Biochemist: The target is a thiamine-binding protein domain-containing protein from Thermotogota: MPKVTVSIKVIPAVEDGRLHEVIDRAIEKISSWGMKYEVGPSNTTVEGEFEEIMDRVKELVRYLEQFAKRFVLQLDIDYKVGGITIEEKVSKYR

The starting nanobody, numbered sequentially along its chain, is: EVQLVESGGGVVQPGGSLRLSCVASRILSYNSLMAWYRQTPGNQRDWLATISGDGYTTYADSVKGRFTVSRDNAKNTVYLQMNSLRPEDTALYYCRDLRRNYWGQGTLVTVSS

Modelled complex:
């Protein structure tokens, strides 16, 4: 199955002192998915099958509701027929 | 490039305590997110605890109240204090840098009478 990337940015509606707490919980959950991922300065990018990533995003939303009553979840889906990987997107800049 | 080395594993009786250490080969940044996992044969690695760069912590329900994660940034070290150990805590214990997605080699903890 071809892989795609999805970048996930969590913007919790919480006080500044709790912002990193919620973001770190999101990173914890993403790290549990068994997918290649990369934590960037603004978001976390996962690489995997599109349908599986979207199911895991639903799981993430349900997990995060324990820590914040309101949040915005922004997704950038980089979908290429035949697949695309994190390595392909960044290798020339490294 | 980052190497994580766990130590402190060993054999302990039920009810006993152990302290595991995880030493990083490079300075852990202020925004590092470090975690402990364990693995029994034939199973996936289970998350146990996470500690942020500024020291706040989260725990899996199975270890809350018994395990404590801490860090000493001057020593590039993360610790897992394990108290009230049970036979089901027998596992290979790993530390992980969640932002860089690096794993250590693991340290074995055996809890048996």
């Amino acid at each position: 199955m071809p892989k795609v990337t999805v970048s996930i940015k969590v913007i919790p509606a919480v006080e500044d002192g709790r912002l990193h707490e919620v973001i770190d919980r999101a990173i914890e959950k993403i790290s549990s998915w068994g997918m290649k991922y990369e934590v960037g300065p603004s978001n976390t990018t996962v690489e995997g099958e599109f349908e599986e990533i979207m199911d895991r995003v639903k799981e993430l939303v349900r997990y995060l509701e324990q820590f914040a009553k309101r949040f915005v979840l922004q997704l950038d889906i980089d979908y290429k027929v035949g697949g695309i990987t994190i390595e392909e997107k960044v290798s020339k800049y490294r | 490039e980052v190497q994580l080395v766990e130590s402190g594993g060993g054999v302990v009786q039920p009810g006993g305590s152990l302290r595991l250490s995880c030493v990083a080969s490079r300075i852990l940044s202020y925004n590092s997110l470090m975690a402990w996992y364990r693995q029994t044969p034939g199973n996936q690695r289970d998350w146990l605890a996470t500690i942020s760069g500024d020291g706040y912590t989260t725990y899996a329900d199975s270890v809350k109240g018994r395990f404590t994660v801490s860090r000493d940034n001057a020593k590039n070290t993360v610790y897992l204090q394990m108290n009230s150990l049970r036979p089901e805590d027998t596992a290979l214990y790993y530390c992980r840098d969640l932002r860089r997605n690096y794993w250590g080699q693991g340290t074995l903890v055996t809890v048996s009478s």

Structural biologist: All structures and binding outcomes here are computed predictions, not measurements.

Biochemist: Which way does L33F/D54N shift affinity?

Structural biologist: Sharply downward, the prediction says. In the starting binder, L33 in CDR1 rests against the target's helical D24 and I27, while D54 in CDR2 hydrogen-bonds to target H20. The variant has no reliable docking. Phenylalanine may crowd the helix, but either substitution could be responsible.

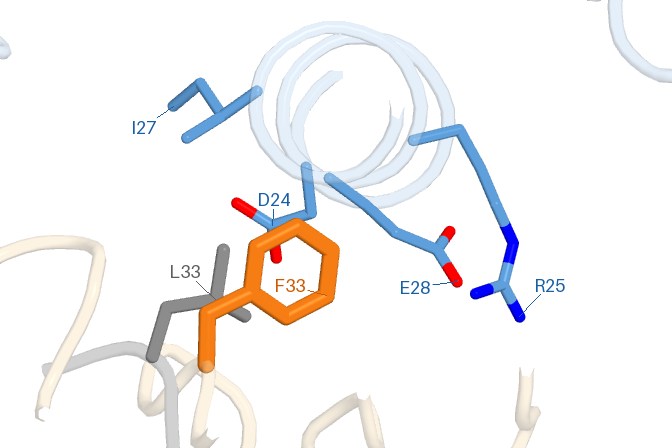
L33F near target D24, R25, I27 and E28, with the old side chain gray, the new one orange and target residues blue. Each close-up shows one of several predicted models, with close polar atoms joined by dashes; some don't hold up in repeat predictions, and the text doesn't count them.

Biochemist: After Y30S/Y56W, does the nanobody bind more or less avidly?

Structural biologist: More avidly, by prediction, making this the best design so far. Binder position 30 in CDR1 has no stable contact before or after. In CDR2, Y56 lies against target E21, whereas tryptophan covers D24, R25 and E28. Its broad ring plausibly suits the hydrocarbon stems of those charged side chains, though Y30S may also contribute.

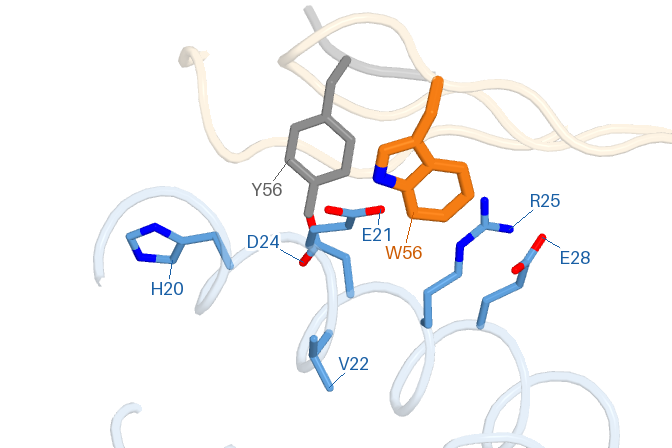
Y56W with target H20, E21, V22, D24, R25 and E28.

Biochemist: True or false: W56E/R96L changes binding very little.

Structural biologist: False; predicted binding deteriorates badly, and no convincing complex forms. The binder gives up its tryptophan and also R96 in CDR3, which packs against and hydrogen-bonds to Y37 on a target strand. Glutamate near the target's acidic side chains could be repelled, but the two effects cannot be separated here.

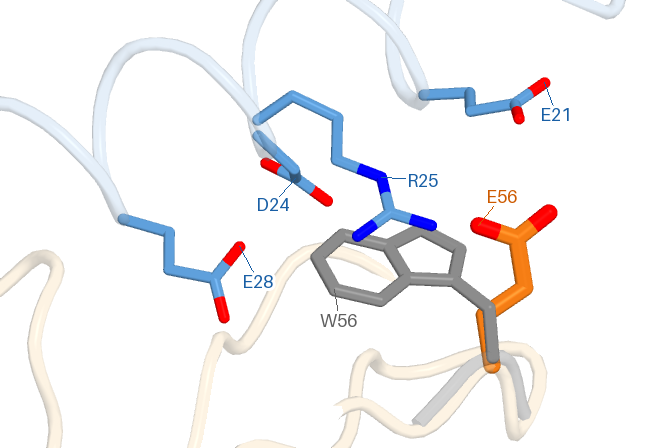
W56E laid onto the earlier pose, with target E21, D24, R25 and E28.

Biochemist: Does S52L/R96K bind more strongly than the best design so far?

Structural biologist: No, it is predicted to bind far more weakly, with its placement uncertain. Binder S52 in CDR2 only grazes target D24, and leucine might not fit there. Lysine keeps the charge of binder R96 but lacks the flat guanidinium group that suits a ring like target Y37. Either could matter.

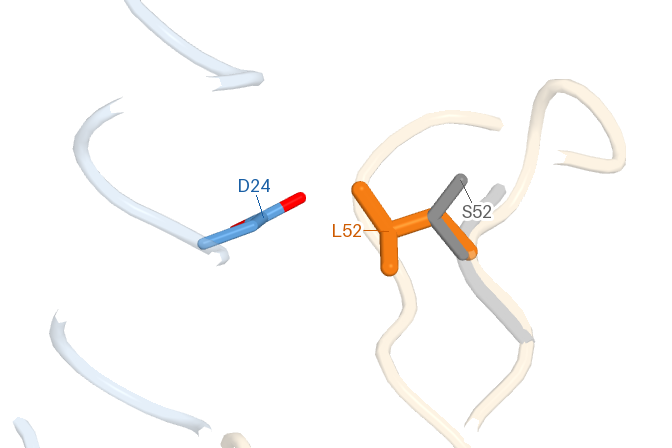
S52L laid onto the earlier pose, beside target D24.

Biochemist: Does N31D give the target a stronger partner?

Structural biologist: Yes, a stronger one in the model, and it becomes the best design so far. Neither side chain at this CDR1 position holds a contact, so the effect seems indirect. The binder's framework Y37 gains a hydrogen bond to the backbone of target S31, its W47 meets target S32, and its T58 packs against target E28. Meanwhile, hydrogen bonds from binder T50 to target E28 and binder T58 to target R25 disappear, as does binder N101's packing on target Y37. Why aspartate prompts this is unclear.

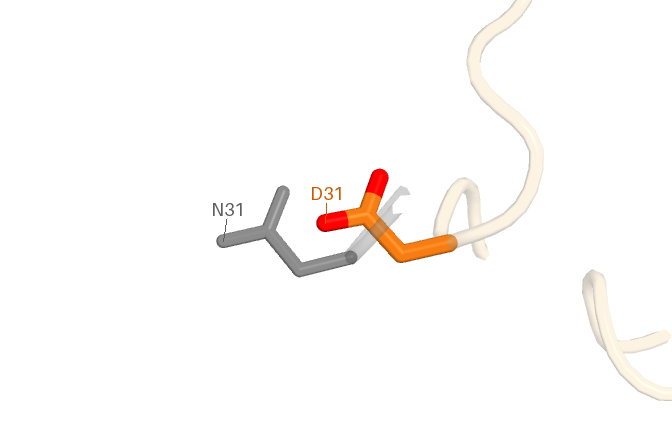
N31D, with no target residue close enough to be drawn.

Biochemist: In which direction does D54S/R99Y move affinity?

Structural biologist: Neither; predicted affinity is about level, so the pair is not kept. Serine drops the binder's hydrogen bond to target H20. In CDR3, tyrosine trades arginine's salt bridge to target D24 for a hydrogen bond, and packs against target I27 and V39. The new framework contacts fade, while binder T58 and R96 hydrogen-bond to target R25 and the S31 backbone, respectively. Gains and losses may cancel.

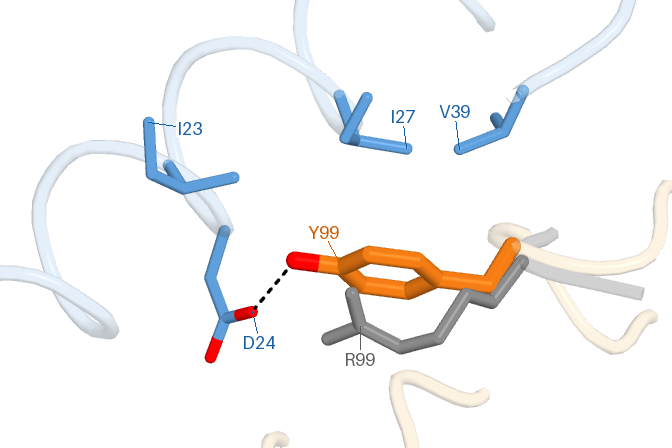
R99Y with target I23, D24, I27 and V39.

Biochemist: Is binding more or less avid with R96V?

Structural biologist: Less avid, the model suggests, so arginine stays. Binder R96 lies against target Y37, and the short valine makes no lasting contact. The hydrogen bond from binder L98's backbone to that tyrosine also goes, along with binder D54's bond to target H20. Arginine may therefore help seat the surrounding interface.

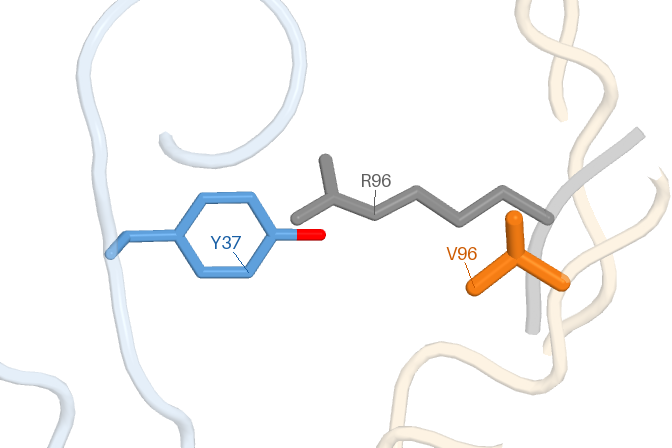
R96V beside target Y37.

Biochemist: True or false: L33F/T58V leaves binding much as it is.

Structural biologist: False; computed binding falls steeply, and the nanobody finds no dependable position. Binder T58 in CDR2 packs against and hydrogen-bonds to target E28. Valine has a similar shape but no hydroxyl for that bond. Phenylalanine again replaces the leucine against target D24 and I27, so the blame cannot be assigned to one substitution.

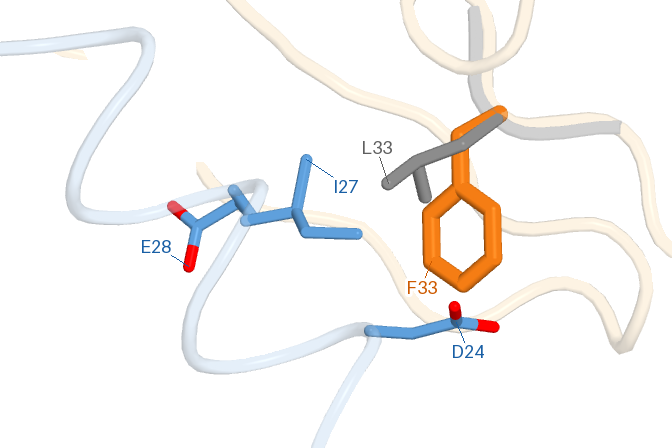
L33F laid onto the earlier pose, with target D24, I27 and E28.

Biochemist: Does L33N bring about stronger binding?

Structural biologist: No, predicted binding is much weaker, with no trustworthy arrangement of the two proteins. This time the binder's position 33 changes alone. Asparagine is close to leucine in size but polar, which suggests that the patch formed by target I27 and the stem of D24 needs a hydrophobic partner.

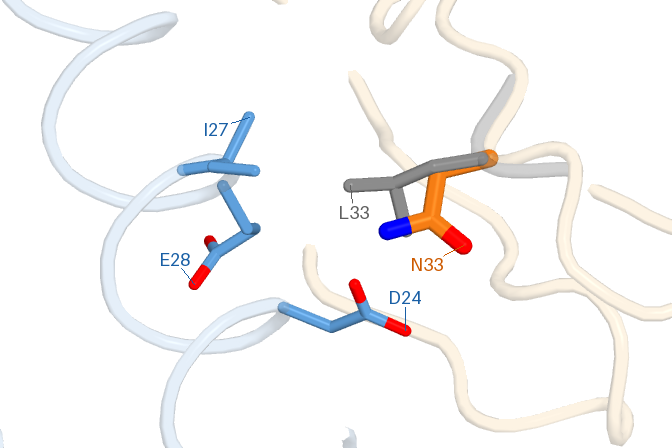
L33N laid onto the earlier pose, with target D24, I27 and E28.

Biochemist: With W56D, is the nanobody a stronger partner than the best design so far?

Structural biologist: No, a far weaker one, according to the prediction. The tryptophan's cover over target D24, R25 and E28 is gone, and aspartate sits near the like-charged target E21. Binder Y37 and W47 lose their contacts too, and new ones from binder T50, L98 and N101 do not compensate. Lost packing and repulsion probably both count, as they may with glutamate here.

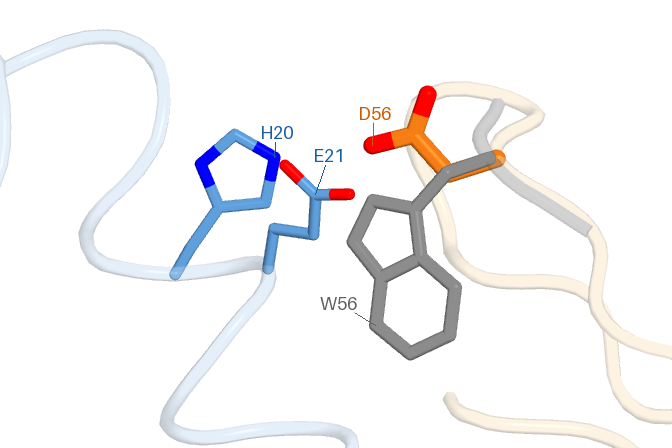
W56D near target H20 and E21, with the old binder laid onto the new pose.

Biochemist: Which way does affinity go with R96L alone?

Structural biologist: Far downward in the prediction, and the docking becomes unreliable. Leucine, like valine, removes the binder's arginine from target Y37, so hydrophobicity alone seems insufficient. Arginine's reach and flat, charged tip may be what count. The contacts do not explain why leucine fares worse than valine.

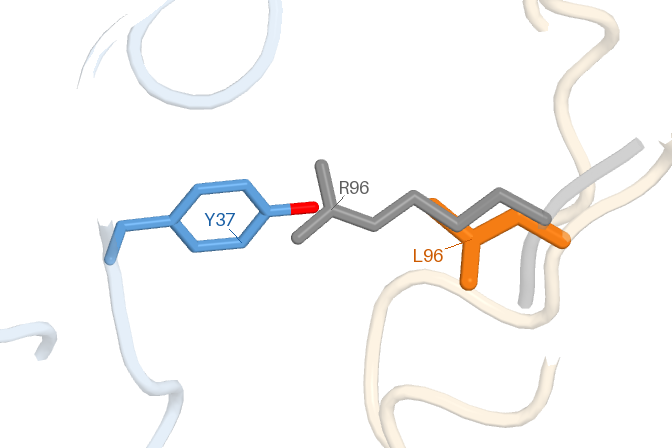
R96L beside target Y37.

Biochemist: After T50I, is the target bound more or less avidly?

Structural biologist: Much less avidly, the model indicates, with no settled binding mode. Binder T50 in CDR2 tucks against target E28. Isoleucine is larger and has no hydroxyl, so it may crowd the glutamate or deprive it of a polar neighbor.

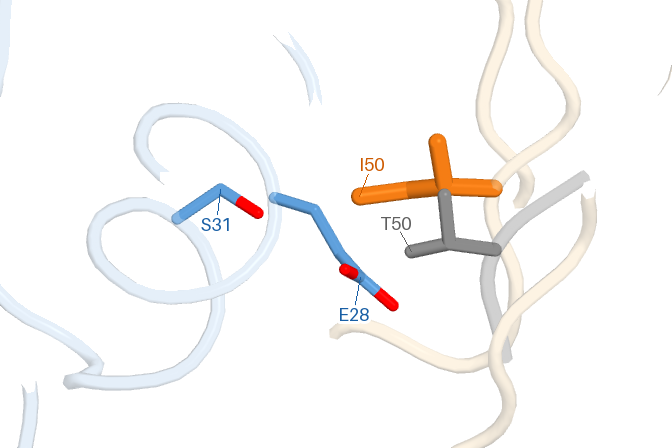
T50I with target E28 and S31.

Biochemist: True or false: N101P makes little difference to binding.

Structural biologist: False; predicted binding improves, and this is now the best design so far. Binder N101 in CDR3 only brushes target Y37, and proline has no consistent contact. Nearby, though, binder R99 gains packing against target I27. Proline restricts the backbone and may hold the loop in a helpful shape.

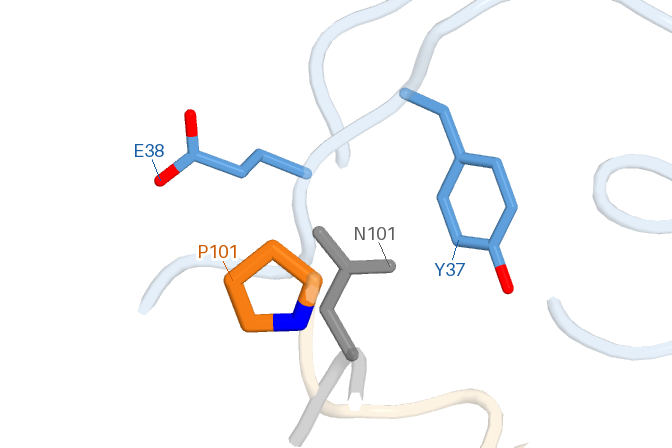
N101P near target Y37 and E38.

Biochemist: Does L33Y/L98R strengthen binding?

Structural biologist: No, the expected binding is far weaker, and no credible complex emerges. Binder L98 in CDR3 packs against target S31, and its backbone hydrogen-bonds to target Y37. Arginine brings length and charge to that spot, while tyrosine enlarges binder position 33 against target D24 and I27. Either could disrupt the fit.

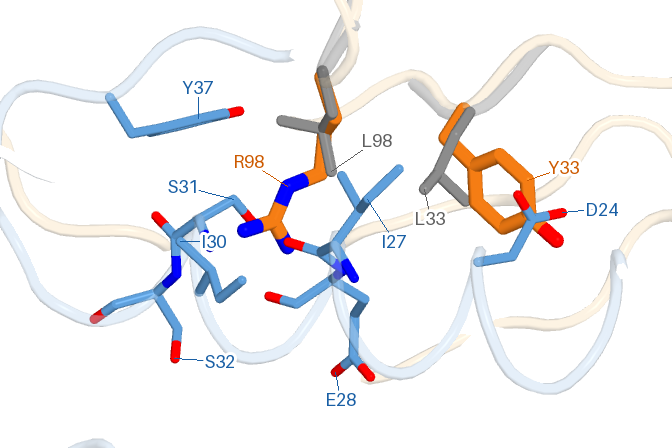
L98R and L33Y laid onto the earlier pose, with target D24, I27, E28, I30, S31, S32 and Y37.

Biochemist: Does the target get a stronger partner from T58S/R100K?

Structural biologist: No, a roughly equivalent one by prediction, and the pair is not adopted. Serine keeps the binder's hydrogen bond to target E28 but loses threonine's packing there. Binder position 100 in CDR3 makes no sustained contact as arginine or lysine.

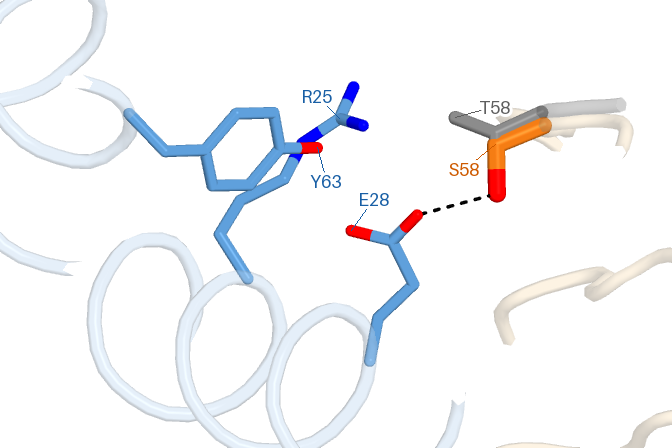
T58S with target R25, E28 and Y63.

Biochemist: In which direction does T58S alone shift affinity?

Structural biologist: Neither; computed affinity is about unchanged, so threonine stays. The hydrogen bond to target E28 again survives without the packing. Threonine's methyl group therefore looks dispensable, and R100K apparently adds little to the preceding variant.

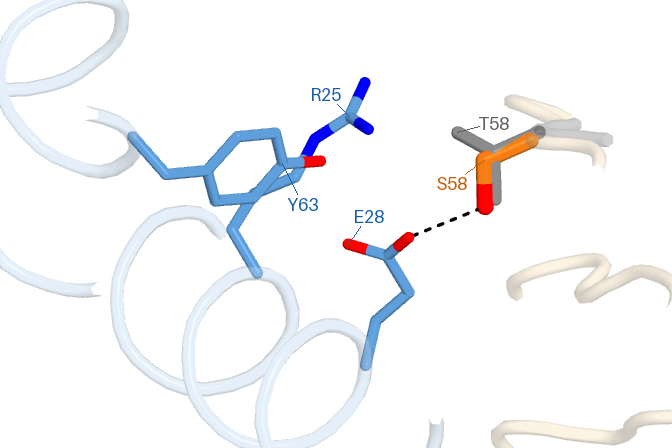
T58S on its own, with target R25, E28 and Y63.

Biochemist: Which design is best overall?

Structural biologist: The one carrying Y30S/N31D/Y56W/N101P, predicted to bind far better than the start, with moderate confidence in its interface: EVQLVESGGGVVQPGGSLRLSCVASRILSSDSLMAWYRQTPGNQRDWLATISGDGWTTYADSVKGRFTVSRDNAKNTVYLQMNSLRPEDTALYYCRDLRRPYWGQGTLVTVSS

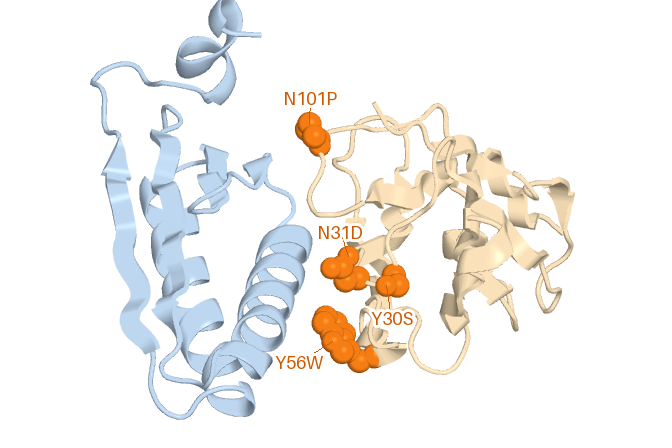
The final complex, with the target pale blue, the binder pale orange and side chains that differ from the start as orange spheres.

Biochemist: What does this target want from a binder?

Structural biologist: The predictions favor close coverage of the target helix bearing D24, R25, I27 and E28. On the binder, that means hydrophobic leucine at 33, a broad tryptophan ring at 56, a compact threonine at 50, and threonine or serine at 58 to hydrogen-bond with target E28. Binder R99 pairs with target D24 and packs on I27, though tyrosine is tolerated there alongside D54S.

At target Y37, they favor binder R96 against the ring and a hydrogen bond from the backbone of binder L98. The binder's framework Y37, W47 and Q44 extend the interface to target S31, S32 and G34, respectively. Binder D31 and P101 appear to help indirectly.

They disfavor asparagine at binder position 33, an acidic side chain at 56, isoleucine at 50, and valine or leucine at 96. Aromatics at 33, leucine at 52, asparagine at 54, valine at 58, lysine at 96 and arginine at 98 appear only in poorly performing pairs, so their individual effects remain uncertain.